A minibinder against a Sporomusaceae histidine kinase

The starting design is an 83-residue helical minibinder that lays its N-terminal loop and first two helices against a histidine kinase from Sporomusaceae, or possibly one domain of it.

Target sequence: MQNQKAIKFREFLTVNQITCFAEQETGNEINTVVFRASLDISGQQLPMMIMTDDSIYTLIQVRVVAAIPEKTGQSLLNHVNELNKTYKLFKYFISAENELILACCLPSTPGRFEPELISLSIDMLLQHLQEEYPVVMRKLWATEG

Starting binder: RNYSPPDDAREDVQQLYQQLEAFAETNPSPEELREALEFLIDVFRKRLAGNEKISKFLDKLAEIIPEDPGAALELLISYFRSQ

In silico complex, binder last:
């Protein structure tokens, strides 16, 4: 059985004729349904996931960097920290798989899920990444800070 | 409008490749390109372990990188565009 957030988001996508999302049911105990798409950032395709479930949160994640070199200097880490300080809505972190993730976590129970807020958050992610992605990639390849 | 369908089967491989391709467009030195290629090969080996065809391709690529990282990059691009 699909969760109520996924039902509402699918209806929102249908009404607005948005066809670029792929759905994946996980079959877990909180009925997680993942909506996947790619963000187009100046010709680069960044994978995005919207995780809907029975919990009080809805999570949007974008993988900004697929692998961070072990030699990457402190410059990237300092920059990521500054981005986290500067932007209220976003959280950058490095995953266990050594990826740079940009996340937006929205409080949203199944009964108070607002697809329009998800859509707005994605627009804000796009605008943010159009400006910041080139800077992040430049620091990624720098050998020292 | 700025959204695309997800990449089908190999998001890890495609994004890593795009990451390198974008770096190459910044006109890195041959040494910088060699180091980036070696890093990405190491990542591909770890994430695509068990695929013999890819492993053999990566071995061939690793042999080219010290002599001509530009040629290695072109071979890599050609390989992934044919997939």
């Amino acid at each position: 059985m699909q969760n109520q957030k996924a039902i509402k988001f699918r209806e929102f996508l249908t009404v607005n004729q948005i066809t670029c999302f792929a759905e994946q049911e996980t079959g877990n105990e909180i009925n997680t349904v993942v909506f996947r798409a790619s963000l187009d950032i100046s010709g680069q395709q960044l994978p995005m996931m919207i995780m809907t479930d029975d919990s009080i949160y809805t999570l949007i994640q974008v993988r900004v960097v697929a692998a961070i070199p072990e030699k990457t200097g402190q410059s990237l880490l300092n920059h990521v920290n500054e981005l986290n300080k500067t932007y209220k809505l976003f959280k950058y972190f490095i995953s266990a798989e050594n990826e740079l993730i940009l996340a937006c976590c929205l409080p949203s129970t199944p009964g108070r899920f607002e697809p329009e807020l998800i859509s707005l958050s994605i627009d804000m992610l796009l605008q943010h990444l159009q400006e910041e992605y080139p800077v992040v990639m430049r620091k990624l390849w720098a050998t020292e800070g | 409008r700025n959204y695309s369908p997800p990449d089908d089967a190999r998001e890890d491989v495609q994004q890593l490749y795009q990451q390198l391709e974008a770096f190459a467009e910044t006109n890195p030195s041959p040494e910088e390109l060699r180091e980036a290629l070696e890093f990405l090969i190491d990542v591909f080996r770890k994430r695509l372990a068990g695929n013999e065809k890819i492993s053999k391709f990566l071995d061939k690529l690793a042999e080219i990188i010290p002599e001509d990282p530009g040629a290695a990059l072109e071979l890599l691009i050609s390989y992934f565009r044919s997939q």

The binder's loop pairs backbone to backbone with the target strand bearing S38 and D40, setting binder Y3 among hydrophobic side chains. Helix 1 crosses target P47 and R63, and both helices reach the target's A66–K71 loop and W141. All structures and outcomes here are computed, not measured. Each mutant is compared with the parent sequence, the best design so far, and mutated positions are always the binder's.

Mutant 1. We change F to L at position 23, where the helix 1 phenylalanine leans on target W141. Predicted binding goes up sharply, and this becomes the parent sequence. Leucine keeps the contact, while binder R10, E11 and Q14 gain hydrogen bonds to the target. Perhaps the smaller side chain lets the helix settle more comfortably beside the tryptophan.

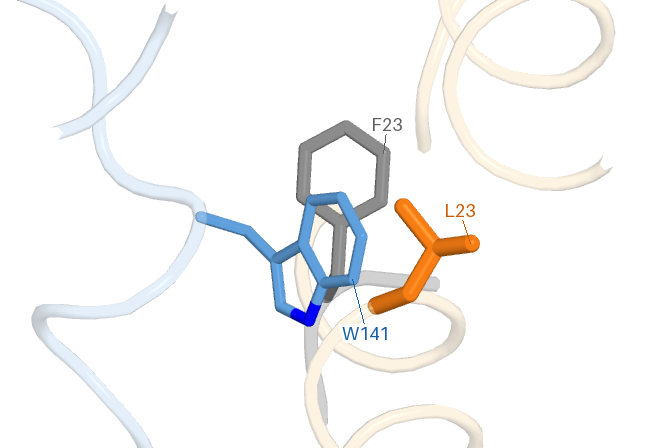
F to L at position 23 beside target W141, with the old binder laid onto the new pose; old side chains are gray, new ones orange and target residues blue. In every panel, a dashed line is a polar contact in that particular model; the text counts only contacts that most of the models share.

Mutant 2. Q to M at position 14 replaces a hydrogen-bond partner of target Q45's backbone, and D to R at position 42 replaces a helix 2 residue with no lasting contact. The pair favors binding in the model, and both mutations are carried forward. M14 holds no steady contact, but R42 forms a salt bridge with target E70. That charge pairing is the likelier cause, though neither mutation is tested alone.

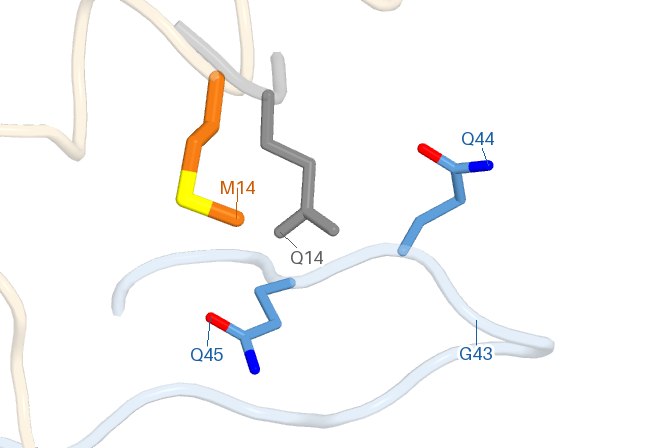
Q to M at position 14, with target G43, Q44 and Q45.

Mutant 3. Next come S to R at position 4 and T to M at position 26. The serine pairs with target S38 through its backbone and hydrogen-bonds to D40 and Q45; the threonine grazes target W141. This mutant is predicted to bind about as well as the parent sequence, which stays. R4 forms a salt bridge with target D40 and M26 meets M137, R138 and W141, but binder F39 and L40 leave W141, so gains and losses may cancel.

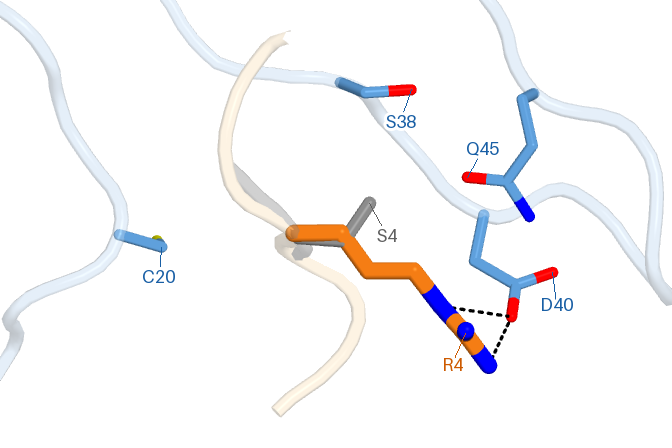
S to R at position 4, with target C20, S38, D40 and Q45.

Mutant 4. Under A in place of L at position 16, a helix 1 residue resting against target A66, the modelled interface becomes weaker. Alanine makes no steady contact and is probably too short to cover that patch.

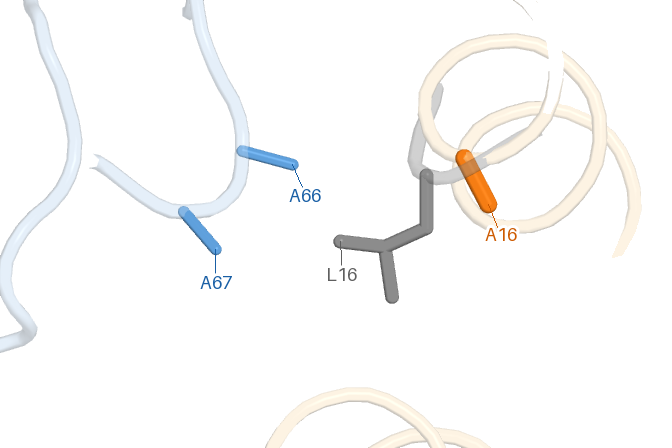
L to A at position 16, with target A66 and A67.

Mutant 5. We change Y to R at position 3, where the ring nestles among target C20, F21, L39, I122 and L126. Predicted binding goes down. The arginine only brushes target R36, the pose shifts, and the loop loses its backbone pairing. A charged side chain presumably cannot anchor the loop in this hydrophobic pocket.

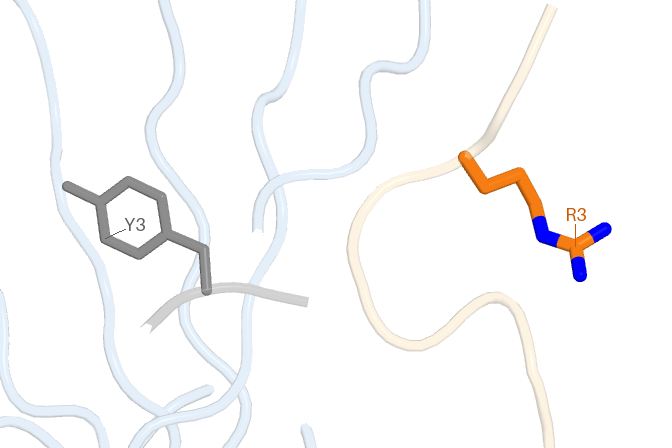
Y to R at position 3, with the old binder laid onto the new pose and no target residue near enough to draw.

Mutant 6. F to M at position 39 replaces a ring lying against target A67 through E70 and W141. R to L at position 47 replaces an arginine that hydrogen-bonds to the backbone of target A66 and E97, despite the like charge of R63 nearby. Together they strongly disfavor predicted binding. M39 keeps most contacts but loses target I68, and L47 holds none. The lost hydrogen bonds may outweigh any relief from repulsion, though the ring could matter too.

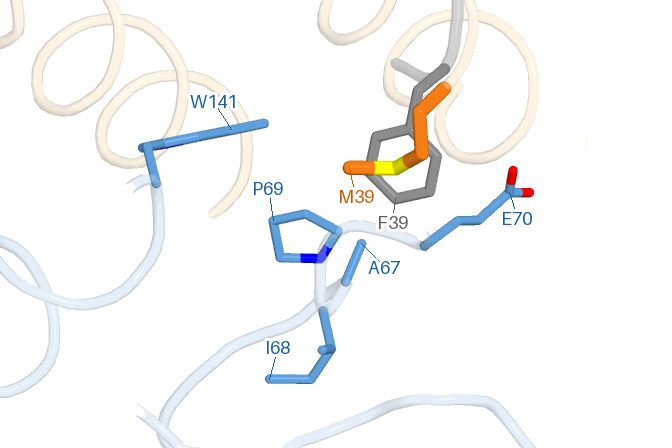
F to M at position 39, with target A67, I68, P69, E70 and W141.

Mutant 7. Here we have Q to N at position 19 and E to R at position 35. The glutamine hydrogen-bonds to the backbone of target A66 and A67 and touches V65, M137 and L140; the glutamate pairs with target K71. The mutant is expected to bind far worse, and the model cannot place it reliably. A shorter amide might miss the backbone, and arginine might repel the lysine.

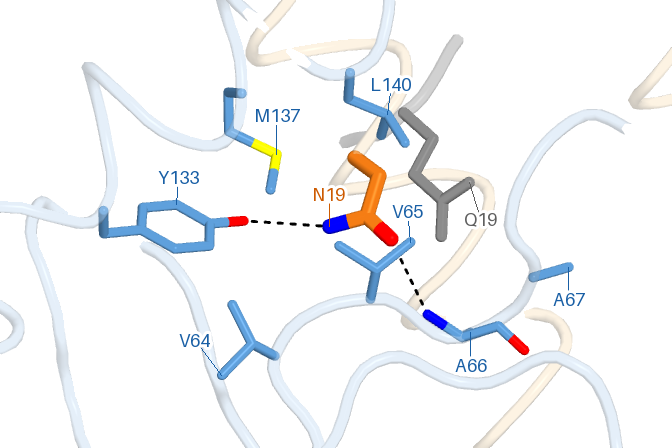
Q to N at position 19, with target V64 through A67, Y133, M137 and L140.

Mutant 8. D to L at position 12 replaces the salt-bridge partner of target R63, and A to M at position 22 enlarges a residue touching target M137. The computed interface becomes weaker. M22 extends to target R138, but L12 only skims R63 and A66. The added contact apparently does not repay the lost charge pair.

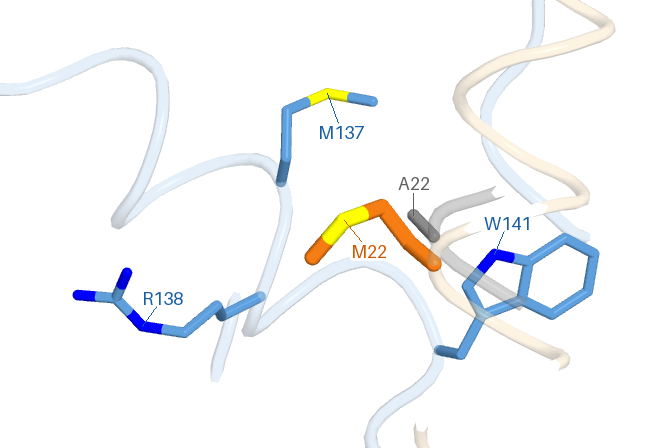
A to M at position 22, with target M137, R138 and W141.

Mutant 9. We change Q to R at position 15 and Q to N at position 18. Q15 lies against target P47 and A66 and hydrogen-bonds to both backbone and side chain of R63; Q18 bonds to target Q44 and Y133. Predicted binding drops steeply, leaving no trustworthy pose. Crowding a positive charge against target R63 could be responsible, as could shortening the amide.

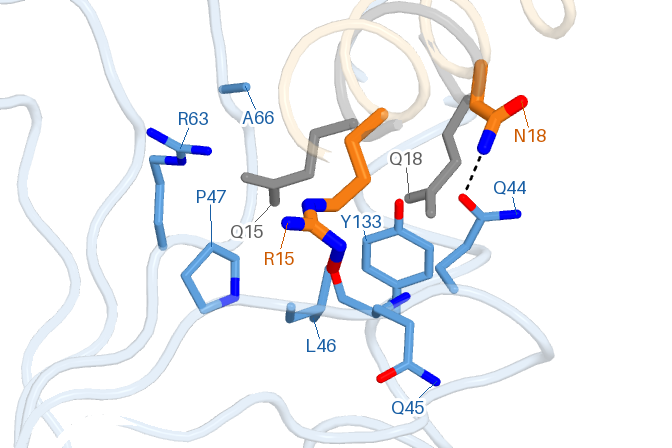
Q to R at position 15 and Q to N at position 18, with target Q44 through P47, R63, A66 and Y133.

Mutant 10. R to L at position 1 alters a residue hovering by target Q17, I18 and D40, and E to I at position 11 alters one against target P47. The pair strongly disfavors binding in the model. L1 grazes D40 and I11 still meets P47, so the contacts explain little. Losing an acid near target R36 and R63 is one possibility.

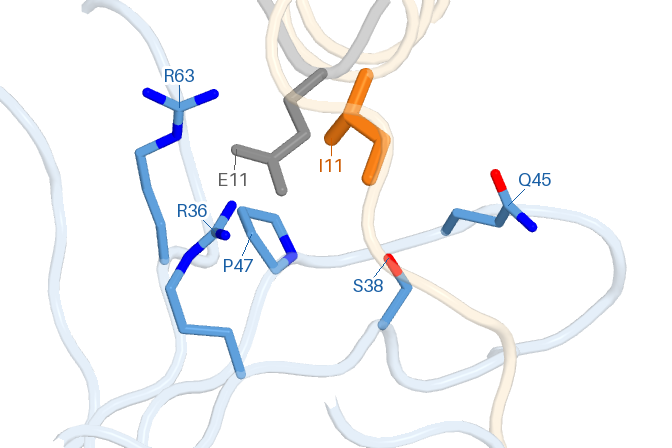
E to I at position 11, with target R36, S38, Q45, P47 and R63.

Mutant 11. The mutation is A to L at position 36, where helix 2 touches target W141. Relative to the parent sequence, predicted binding is far worse. Leucine also touches the tryptophan, but binder Q19 loses its backbone hydrogen bond to it, and binder F39 leaves target E70. The extra bulk probably disturbs a close fit.

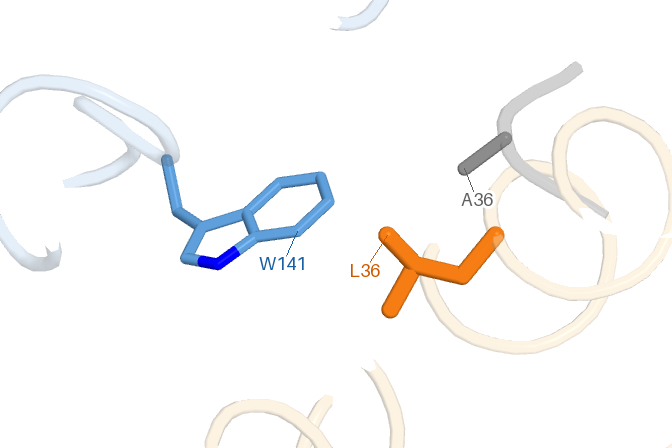
A to L at position 36 beside target W141.

Mutant 12. Take S to M at position 4, the serine bonded to target S38, D40 and Q45, together with L to I at position 23, against target W141. The modelled interface becomes much weaker. M4 keeps the backbone pairing but trades the other hydrogen bonds for packing. I23 still touches W141, while binder F39 loses it. Either the missing hydroxyl or isoleucine's branching near the backbone could be responsible.

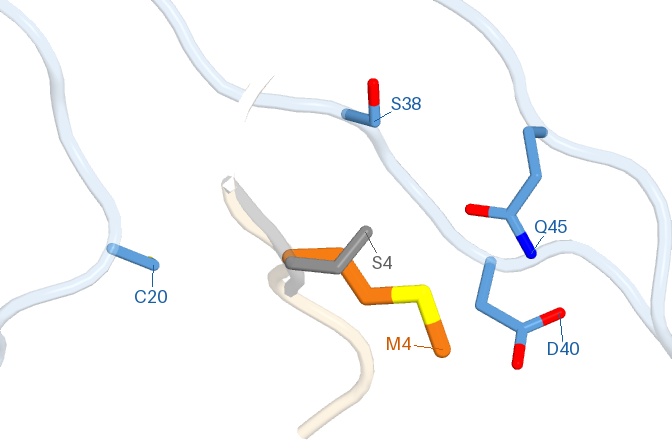
S to M at position 4, with target C20, S38, D40 and Q45.

Mutant 13. If we change R to Y at position 1, loosely placed by target Q17, I18 and D40, predicted binding goes down. Tyrosine settles against target I18, while binder Q19 loses target M137. The contacts give no clear reason, though the arginine's charge may suit nearby D40.

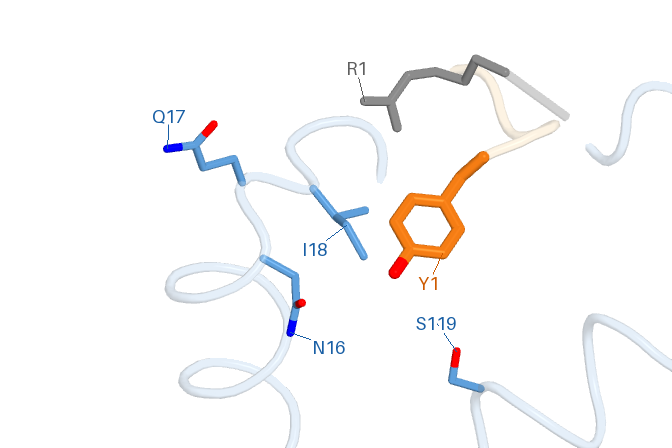
R to Y at position 1, with target N16, Q17, I18 and S119.

Mutant 14. Y to H at position 3 and S to Y at position 4 replace both the ring in the target's hydrophobic pocket and the serine paired with target S38. This disfavors predicted binding. The pose shifts, taking H3 to target E97 and E99, and Y4 to target P47, M48, M49 and R63. These contacts seem a poor exchange for the pocket and the original strand pairing.

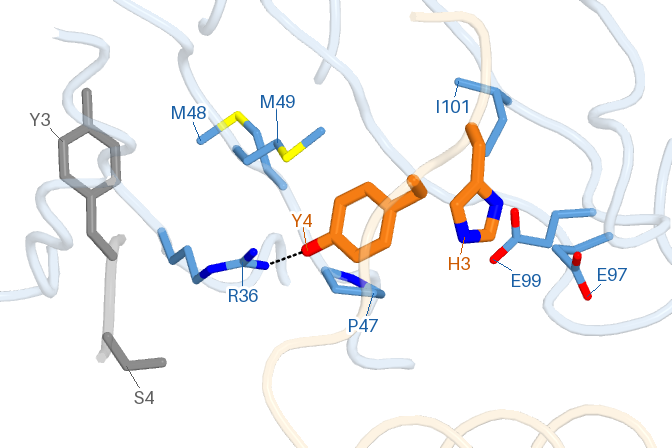
Y to H at position 3 and S to Y at position 4, with the old binder laid onto the new pose, and target R36, P47, M48, M49, E97, E99 and I101.

Mutant 15. Y to E at position 3 again replaces the pocket ring, and D to G at position 7 replaces a residue grazing target S38. The mutant is expected to bind worse. The pose shifts and the backbone pairing goes, leaving E3 brushing target M51 and G7 without a steady partner. All three replacements of Y3 leave the pocket, suggesting that it needs a large, mostly nonpolar side chain.

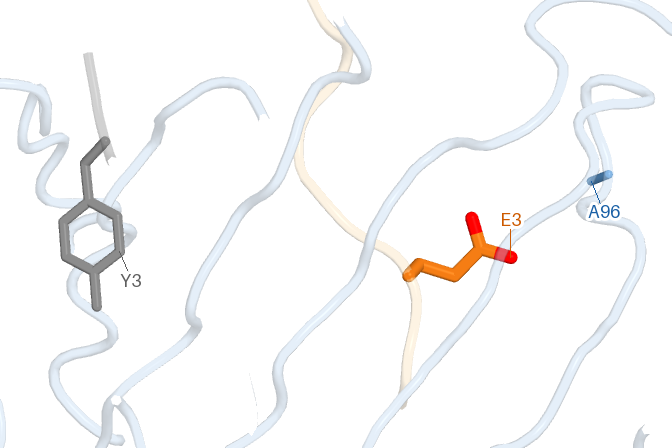
Y to E at position 3, with the old binder laid onto the new pose, and target A96.

Mutant 16. L to E at position 23 and F to M at position 39 alter two neighbors of target W141, the second also covering target A67 through E70. The predicted interface becomes much weaker, and no dependable pose emerges. Burying a carboxylate beside the tryptophan is probably costly, although M39 also appears in mutant 6 and may contribute.

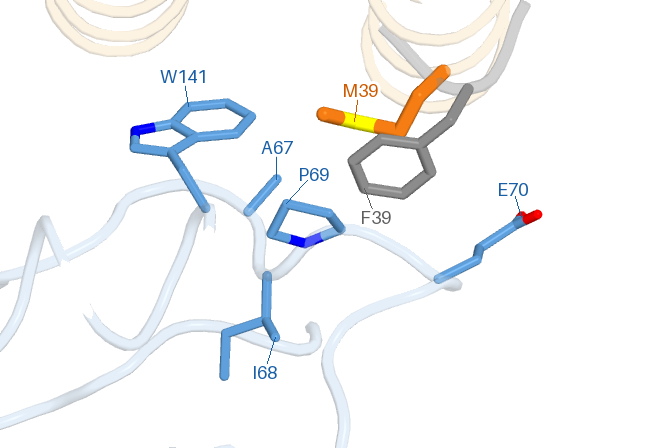
F to M at position 39, with target A67 through E70 and W141.

Mutant 17. We change Q to H at position 15, the hydrogen-bond partner of target R63, and E to D at position 35, which pairs with target K71. Computed binding goes down. H15 touches more of the target and bonds to R63 and the V64 backbone, and D35 keeps the salt bridge. However, binder F39 and L40 lose target W141, so the local gain may cost fit elsewhere.

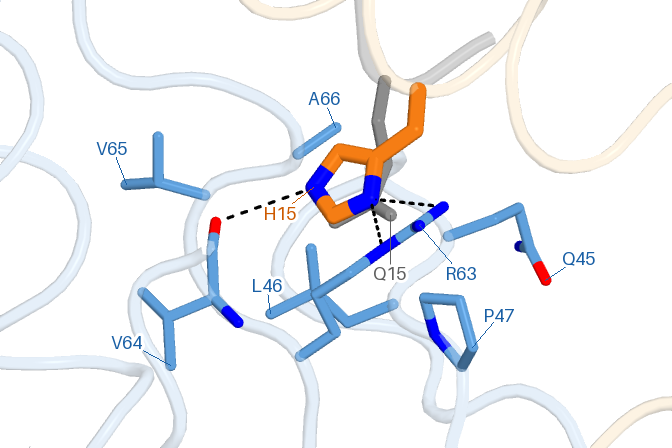
Q to H at position 15, with target Q45 through P47 and R63 through A66.

Mutant 18. E to I at position 21, in helix 1, and K to E at position 60, in helix 3, alter residues with no lasting target contact. The pair favors predicted binding and joins the parent sequence. Neither new residue engages the target, so the contacts do not explain this; an effect on the binder's own fold or charge is conceivable.

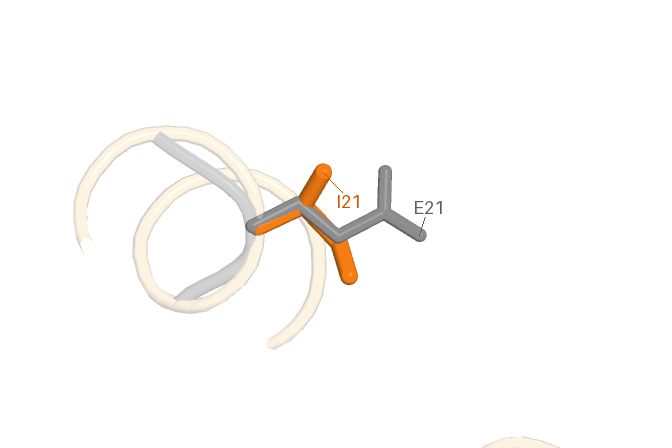
E to I at position 21, with no target residue near enough to draw.

Mutant 19. S to R at position 4 replaces the serine bonded to target S38 and Q45, and F to L at position 44 alters a helix 2 residue without steady target contact. The mutant is predicted to bind worse than the parent sequence. As in mutant 3, R4 pairs with target D40 while binder F39 and L40 lose W141. L44 stays off the target and might loosen the binder's core, but the two effects cannot be separated.

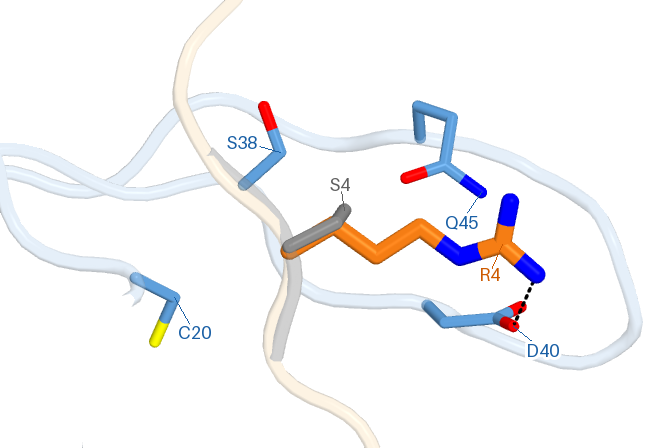
S to R at position 4, with target C20, S38, D40 and Q45.

The best design overall is mutant 18, with a confidently modelled interface and far better predicted binding than the start. It carries M14, I21, L23, R42 and E60.

Final binder: RNYSPPDDAREDVMQLYQQLIALAETNPSPEELREALEFLIRVFRKRLAGNEKISKFLDELAEIIPEDPGAALELLISYFRSQ

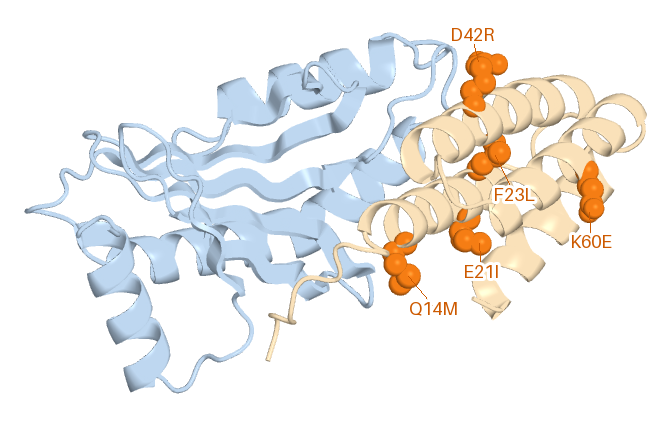
The final complex, with the target pale blue, the binder pale orange and side chains that differ from the start as orange spheres.

The predictions favor a binder anchored at both ends of the site. At one end, tyrosine at binder position 3 fills the hydrophobic pocket, and serine at 4 accompanies the strand pairing. At the other, target W141 prefers leucine at 23 and a small alanine at 36, with phenylalanine at 39 spanning to the adjacent loop. Between them, leucine at 16 covers target A66.

The polar evidence comes mostly from paired mutations and is less certain. It favors glutamines at binder positions 15, 18 and 19, acids at 11, 12 and 35 facing target R36, R63 and K71, and arginines at 42 and 47 for target E70 and the A66 backbone. Arginine also beats tyrosine at position 1. The models argue against charge in the pocket or at position 23, extra bulk at 36, and trading established hydrogen bonds or salt bridges for more nonpolar contact.